# A nanobody against a Xanthomonadales polyketide cyclase

The starting design is a 117-residue nanobody that sits against a polyketide cyclase from Xanthomonadales mainly through two loops, CDR1 and CDR3. All structures and binding outcomes here are computed, not measured.

Target sequence: MASKADIATEFLSLCASGKVREAYDRHVAENFRHHNAYFPGDRDALLTAMEQSAQSEPNKSFTVRQTIESADRVAVMSHLRRAQVDLEYAVVHILRFEQGRIVEMWDVAQEIPRDSPNQLGMF

Starting nanobody: QLQLVESGGGLVQAGGSMRLSCAASGSIIYSVVGWHRQAPGKQRELVAAILLDKTKYDDSVKGRFTISRDNTKNTVYLQMNSLKVEDTAVYYCARSDYLSYGRFDYWGQGTQVTVSS

In silico complex, binder last:
Amino acid sequence: MASKADIATEFLSLCASGKVREAYDRHVAENFRHHNAYFPGDRDALLTAMEQSAQSEPNKSFTVRQTIESADRVAVMSHLRRAQVDLEYAVVHILRFEQGRIVEMWDVAQEIPRDSPNQLGMF
Amino acid sequence: QLQLVESGGGLVQAGGSMRLSCAASGSIIYSVVGWHRQAPGKQRELVAAILLDKTKYDDSVKGRFTISRDNTKNTVYLQMNSLKVEDTAVYYCARSDYLSYGRFDYWGQGTQVTVSS
Repeated sequence: MASKADIATEFLSLCASGKVREAYDRHVAENFRHHNAYFPGDRDALLTAMEQSAQSEPNKSFTVRQTIESADRVAVMSHLRRAQVDLEYAVVHILRFEQGRIVEMWDVAQEIPRDSPNQLGMF
Repeated sequence: QLQLVESGGGLVQAGGSMRLSCAASGSIIYSVVGWHRQAPGKQRELVAAILLDKTKYDDSVKGRFTISRDNTKNTVYLQMNSLKVEDTAVYYCARSDYLSYGRFDYWGQGTQVTVSS
């Protein structure tokens, strides 16, 4: 059976590449809720928002840089590049699983500045 | 690429009304759409915002301005009533979505509103 980290990475990568309905059909439970502060917390709101984003910005890149798996959840830290608006983010997703399916998700992001005093970067 | 085009600005007498339109080239139903304004010599400020059926207004326009949307036309409106000379500004439409994390990252070119006494 694929690990929770493998499932989380596949889900996020499918969403970022525009295969949003496939990602949800494969990995997300019907009772899914999410905690993005800018959207309603139900499954269909975020699914639709992700499809809309993929249509508006088809040239995003999304690269998983590390995962931490513990018990029923995975933290995924990723580099998101929104080339169309010239923005980059370090994004952390936390995904909680029940019976092999994603039932809950959190996400937070920090915009990566061009002129960081931190020479080690975000990754 | 998403585009936002404002229209409906112009000259209006104080106490009058005007409606601004923000037409998007694609769906914005799950976007925060904000109307902002910038008066000469001032910083751009958020005037009103809408997400789905929830709205927010700056205190200076509450009761006078109404933001609304028509999802079939991908258009957001700002109805401005009881206009004051202080409402004179360039008005901009802007969008934020789930990947924006609170940033308005798509902007229109603006439409001038001039309120004469």

Numbering runs sequentially along each chain, without an antibody scheme. CDR1 lies along the target helix bearing Gln52, and CDR2 touches target Pro40. In CDR3, Tyr98 rests on a largely hydrophobic patch, Tyr101 hydrogen-bonds to target Asp107, and Arg103 and Asp105 form salt bridges with target Glu111 and Arg82, respectively.

Every substitution is in the nanobody. Each variant is built on, and compared with, the best design so far, which changes only when predicted binding improves.

## The CDR3 tip and its neighbours

Q: What happens with Ile29 to Thr, Tyr98 to Phe and Tyr101 to Pro?

A: Binding is predicted to be far weaker. No reliable bound structure emerges. Proline cannot reproduce Tyr101's hydrogen bond to target Asp107 and may distort the loop, but its effect is not isolated.

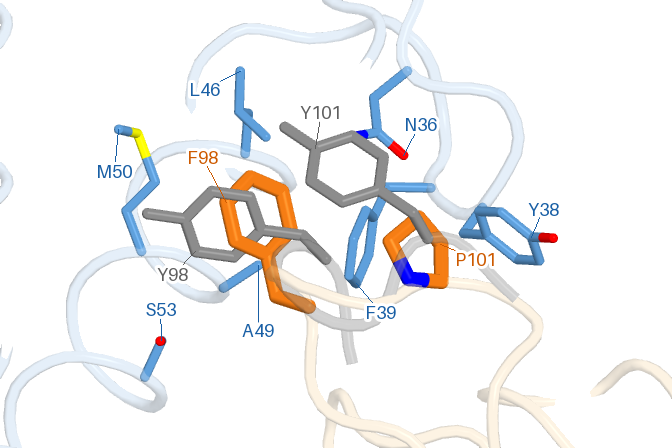
Tyr98 to Phe and Tyr101 to Pro near target Tyr38, Phe39 and Met50, with old side chains gray, new ones orange and target residues blue. The close-ups each come from a single predicted structure, whose polar contacts are dashed; only those that persist from model to model count as bonds in the text.

Q: How does Ser100 to Tyr fare?

A: It is expected to reduce affinity. Serine grazes target Arg82 and Tyr89, whereas tyrosine lies against target Tyr38. Nanobody Leu99 loses its backbone hydrogen bond to Arg82, suggesting that the ring shifts the loop.

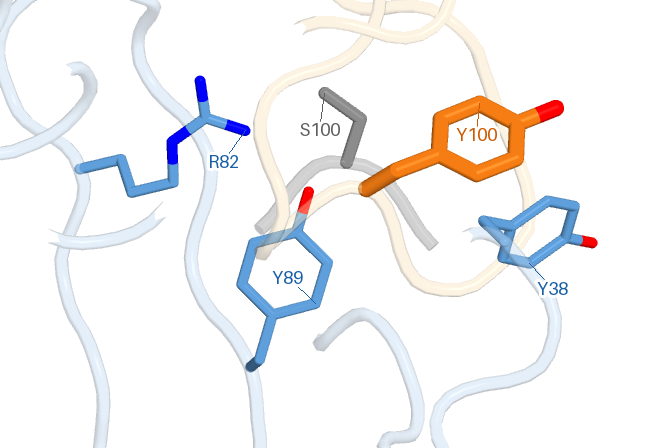
Ser100 to Tyr with target Tyr38, Arg82 and Tyr89.

Q: What about Tyr98 to Asn with Asp105 to Gly?

A: The predicted effect is strongly negative, and the nanobody cannot be placed reliably. The pair removes both the ring covering target Phe39, Leu46 and Met50 and the charge facing target Arg82. Either loss could matter.

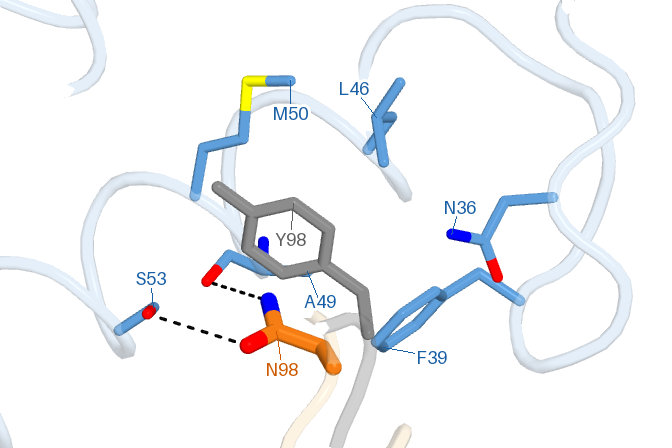
Tyr98 to Asn with target Phe39, Leu46 and Met50.

## CDR1 and the approach to the CDR3 tip

Q: What do Ile28 to Asn and Val32 to Arg do?

A: They are expected to enhance affinity, giving a new best design so far. Their own contacts do not explain why: position 28 still only brushes target Gln52, and position 32 has no lasting partner. The effect may be indirect, as nanobody Tyr30 gains contact with target Pro40 and the Leu99 backbone bonds to target Tyr89.

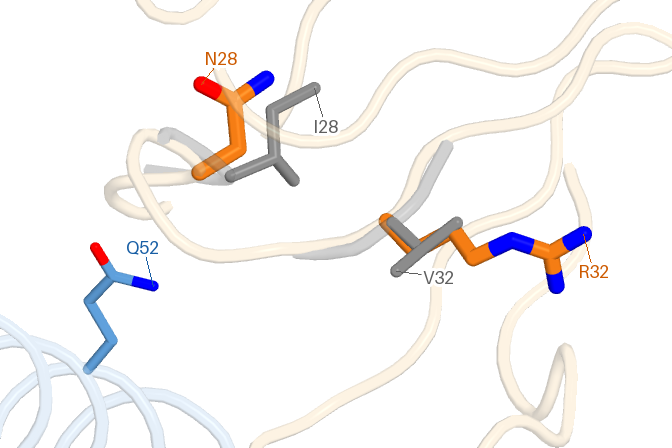
Ile28 to Asn and Val32 to Arg with target Gln52.

Q: What follows from Ile29 to Glu, Ser96 to Gly and Ser100 to Tyr?

A: This variant is predicted to bind more weakly. Position 29 keeps its backbone bond to target Gln52, while Gly96 and Tyr100 find no stable partners. Nanobody Leu99 loses its backbone bonds to target Arg82 and Tyr89, so the loop may be less well seated.

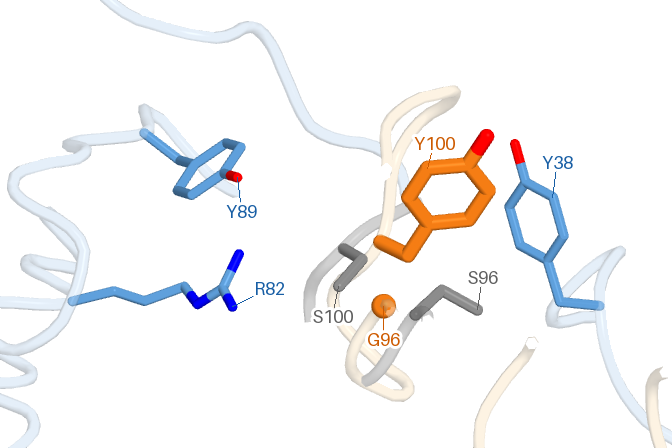
Ser100 to Tyr and Ser96 to Gly with target Tyr38, Arg82 and Tyr89.

Q: And Lys54 to Arg, Asp97 to Glu and Leu99 to Asp?

A: Predicted binding is essentially unchanged, so none is kept. Asp99 gains a salt bridge to target Lys60 and a hydrogen bond to target Ser53, but sits near the target's negative Glu57. Position 97 loses its own bond to Ser53, and position 54 stays uninvolved. Gains and losses may cancel.

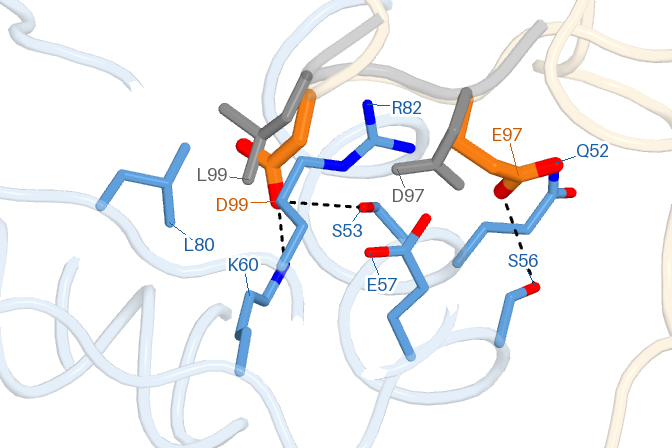
Leu99 to Asp and Asp97 to Glu with target Ser53, Glu57 and Lys60.

Q: How do Asn28 to Ile, Ile29 to Glu and Arg32 to Leu compare?

A: The predicted effect is neutral, and the best design so far stands. Position 29 loses its backbone bond to target Gln52, while positions 28 and 32 still make little or no contact. That bond appears dispensable in this combination.

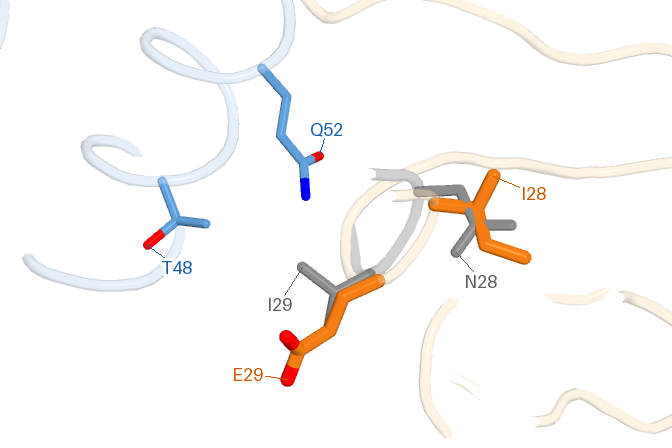
Ile29 to Glu and Asn28 to Ile with target Thr48 and Gln52.

## Between target Phe39 and Arg82

Q: What is the effect of Leu52 to Ile with Ser100 to Gln?

A: The pair is predicted to diminish binding sharply. Ile52 still touches target Pro40, and Gln100 leans on target Arg82. Nanobody Gln1 and Tyr106 lose contact with target Gln84 and Val85, respectively, though these small shifts hardly explain so large a drop.

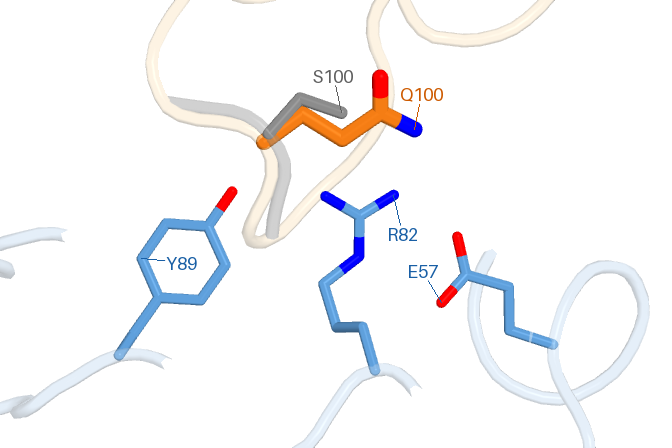
Ser100 to Gln with target Glu57, Arg82 and Tyr89.

Q: What does Ser100 to Tyr do now that Asn28 and Arg32 are present?

A: It is expected to reduce affinity greatly. This time the tyrosine hydrogen-bonds to target Ser53 and Lys60 and nestles against Leu80, Arg82 and Tyr89. However, nanobody Ser27 lets go of target Gln52, and Asp97 loses packing against target Ser53. A well-connected side chain may come at its neighbours' expense.

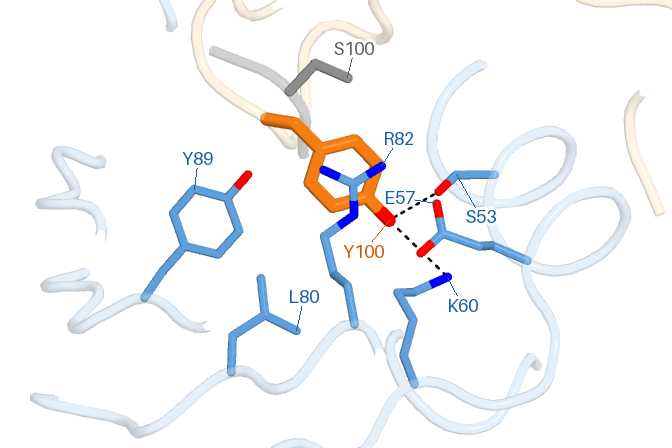
Ser100 to Tyr with target Ser53, Lys60, Leu80, Arg82 and Tyr89.

Q: How does Tyr98 to Asn behave alone?

A: The predicted effect is negative. Asparagine hydrogen-bonds to target Ser53 and still touches Phe39 and Ala49, but no longer reaches Leu46 or Met50. A small polar group probably cannot replace a broad ring on this hydrophobic patch.

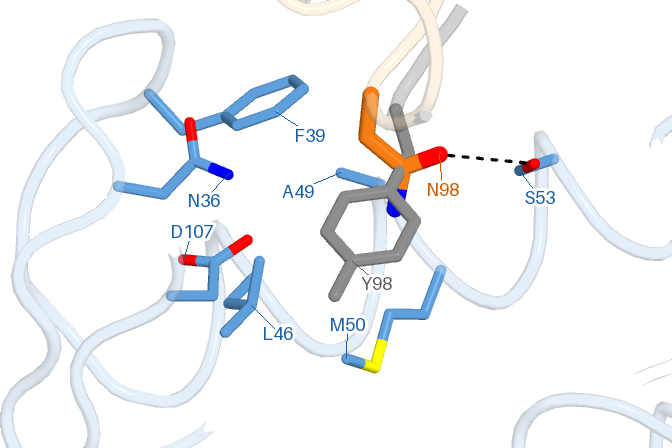
Tyr98 to Asn with target Phe39, Leu46, Met50 and Ser53.

## The Gln52 helix and the returning side of CDR3

Q: What about Ile29 to Glu by itself?

A: It is predicted to boost binding, and Glu29 is carried forward. The backbone bond to target Gln52 persists and no contact is added, so the cause is unclear. Nanobody Asp97 is no longer close to target Glu57, which might ease repulsion.

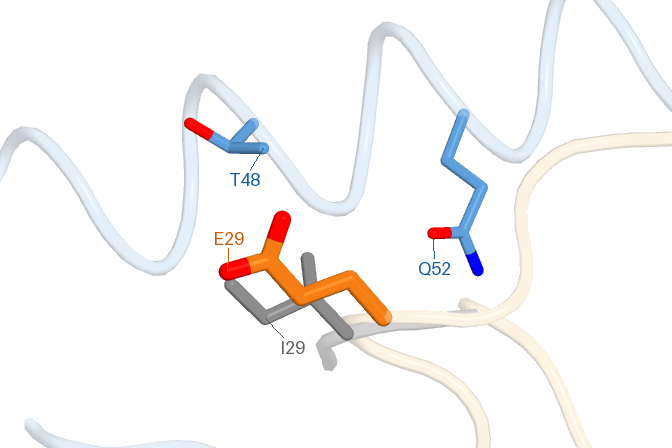
Ile29 to Glu with target Thr48 and Gln52.

Q: What comes of Asp105 to Met?

A: The variant is predicted to bind much more weakly. Methionine trades the salt bridge with target Arg82 for hydrophobic contact with Val85 and Leu87. Although nanobody Asp97 now pairs with Arg82, Glu29 and Ser31 lose their bonds to target Gln52. The original bridge may help orient the whole nanobody.

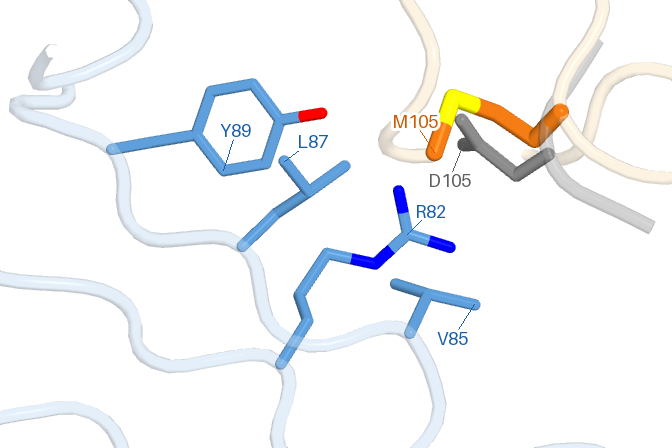
Asp105 to Met with target Arg82, Val85 and Leu87.

Q: How do Tyr30 to Ile, Gly102 to Phe and Asp105 to Gly fare?

A: A large loss of affinity is expected. The model gives no dependable placement. Possible causes include removing the ring beside target Ala45, Thr48 and Ala49, adding bulk at position 102, and losing the bridge to target Arg82.

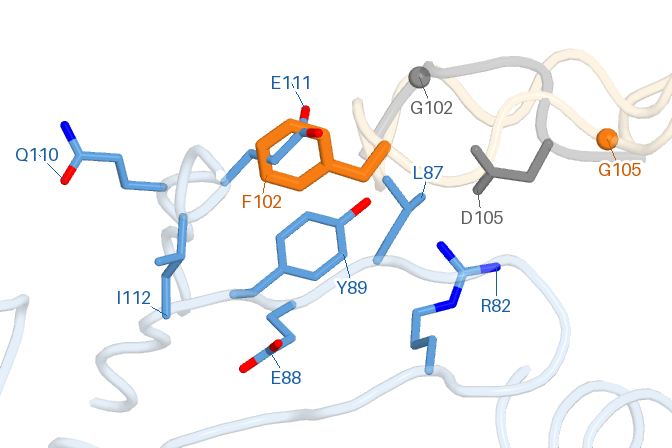
Gly102 to Phe and Asp105 to Gly, overlaid on the earlier design's pose, with target Arg82, Leu87 and Glu111.

Q: What happens with Glu29 to Thr and Tyr101 to Val?

A: Predicted binding falls steeply. Thr29 only skims target Gln52. Valine keeps contact with target Tyr89 but gives up Tyr38, Ala109 and the hydrogen bond to Asp107. Its short reach is a plausible cause, though both substitutions may contribute.

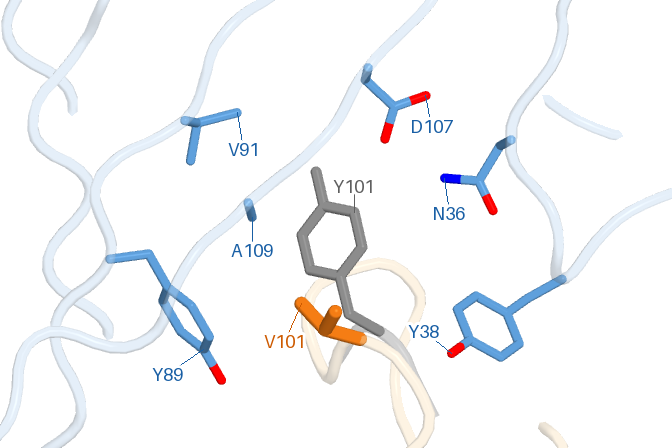
Tyr101 to Val with target Tyr38, Tyr89, Asp107 and Ala109.

Q: And Ser31 to His with Arg103 to Phe?

A: They are predicted to diminish binding. His31 rests against target Gln52 and Ser53 without serine's hydrogen bond. Phe103 loses both the salt bridge to target Glu111 and the contact with Leu87. Either missing polar interaction could be responsible.

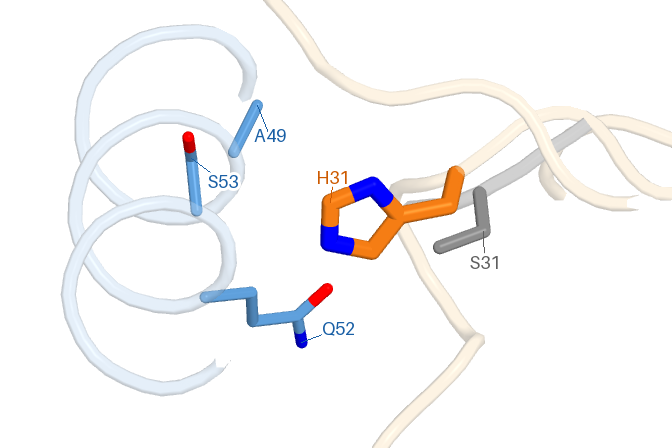
Ser31 to His with target Ala49, Gln52 and Ser53.

## CDR3 between target Lys60 and Tyr38

Q: What do Val33 to Ile, Leu99 to Asp and Ser100 to Tyr do together?

A: This variant is predicted to bind more tightly and becomes the best design so far. Asp99 pairs with target Lys60 and hydrogen-bonds to Ser53. Tyr100 lies against target Glu57 and Arg82, its backbone bonding to Tyr89. Ile33 makes no lasting contact, but nanobody Leu51 now meets target Phe39 and Pro40.

Every earlier variant with Tyr100 retains Leu99 and has weaker predicted binding. Aspartate may therefore anchor the loop in a way that accommodates the ring, although Ile33's share is unknown.

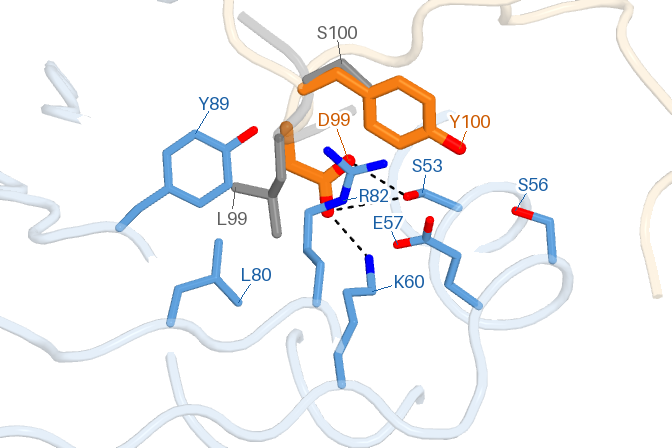
Leu99 to Asp and Ser100 to Tyr with target Ser53, Glu57, Lys60, Arg82 and Tyr89.

Q: What is the effect of Gly102 to Tyr?

A: It is expected to reduce affinity severely. The ring gains contact with target Tyr38, but nanobody Tyr98 loses its backbone bond to target Asn36, and Leu51 leaves target Pro40. The loop may need glycine's small size or backbone freedom.

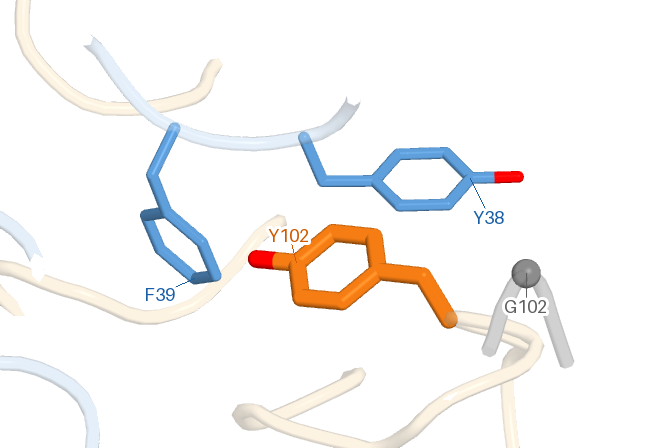
Gly102 to Tyr with target Tyr38 and Phe39.

Q: What about Asp99 to Leu, Tyr100 to Ser and Tyr101 to Phe?

A: The predicted effect is negative. Leu99 regains packing against target Leu80 but cannot form the Lys60 salt bridge, and Ser100 makes only glancing contact. Phe101 touches target Tyr89, Val91 and Ala109 but lacks the hydroxyl that bonds to Asp107. That loss cannot be separated from the two reversions.

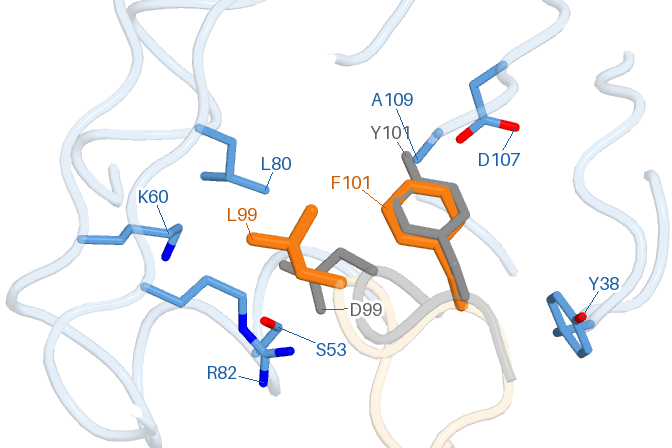
Tyr101 to Phe and Asp99 to Leu with target Lys60, Leu80, Asp107 and Ala109.

## The whole interface

The overall best design carries Ile28 to Asn, Ile29 to Glu, Val32 to Arg, Val33 to Ile, Leu99 to Asp and Ser100 to Tyr. It is predicted to bind far more tightly than the starting design, and its interface is modelled with confidence.

Final nanobody: QLQLVESGGGLVQAGGSMRLSCAASGSNEYSRIGWHRQAPGKQRELVAAILLDKTKYDDSVKGRFTISRDNTKNTVYLQMNSLKVEDTAVYYCARSDYDYYGRFDYWGQGTQVTVSS

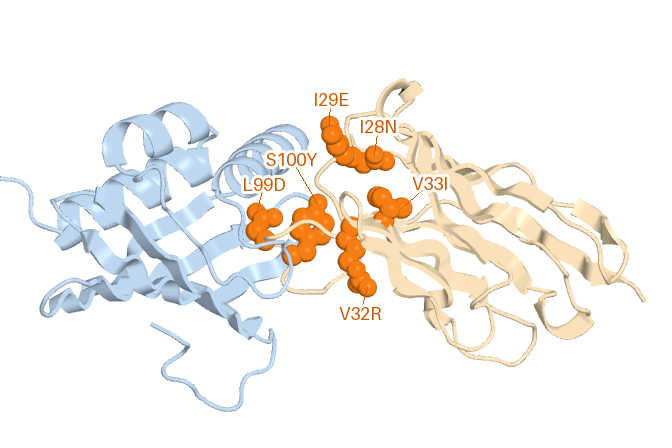
The final complex, with the target pale blue, the nanobody pale orange and side chains that differ from the start as orange spheres.

The predictions favor a CDR3 that combines aromatic packing with matched charges. A large ring at position 98 covers target Phe39, Leu46 and Met50, while tyrosine at 101 reaches target Asp107. Acidic side chains at 99 and 105 meet target Lys60 and Arg82, and arginine at 103 meets target Glu111. Tyrosine at 100 is favored only in the company of Asp99 and Ile33.

In CDR1, the favored design keeps Tyr30 against the helix and small hydrogen-bonding serines at 27 and 31 around target Gln52. Glu29 and the Asn28 and Arg32 pair improve predicted binding without new contacts of their own.

The predictions argue against shrinking the rings at 98 or 101, removing the charges at 103 or 105, and adding bulk at 102, or at 100 beside Leu99. The evidence for positions 101 and 103 comes only from combined substitutions. Throughout, a new contact is a poor guide unless the rest of the interface holds.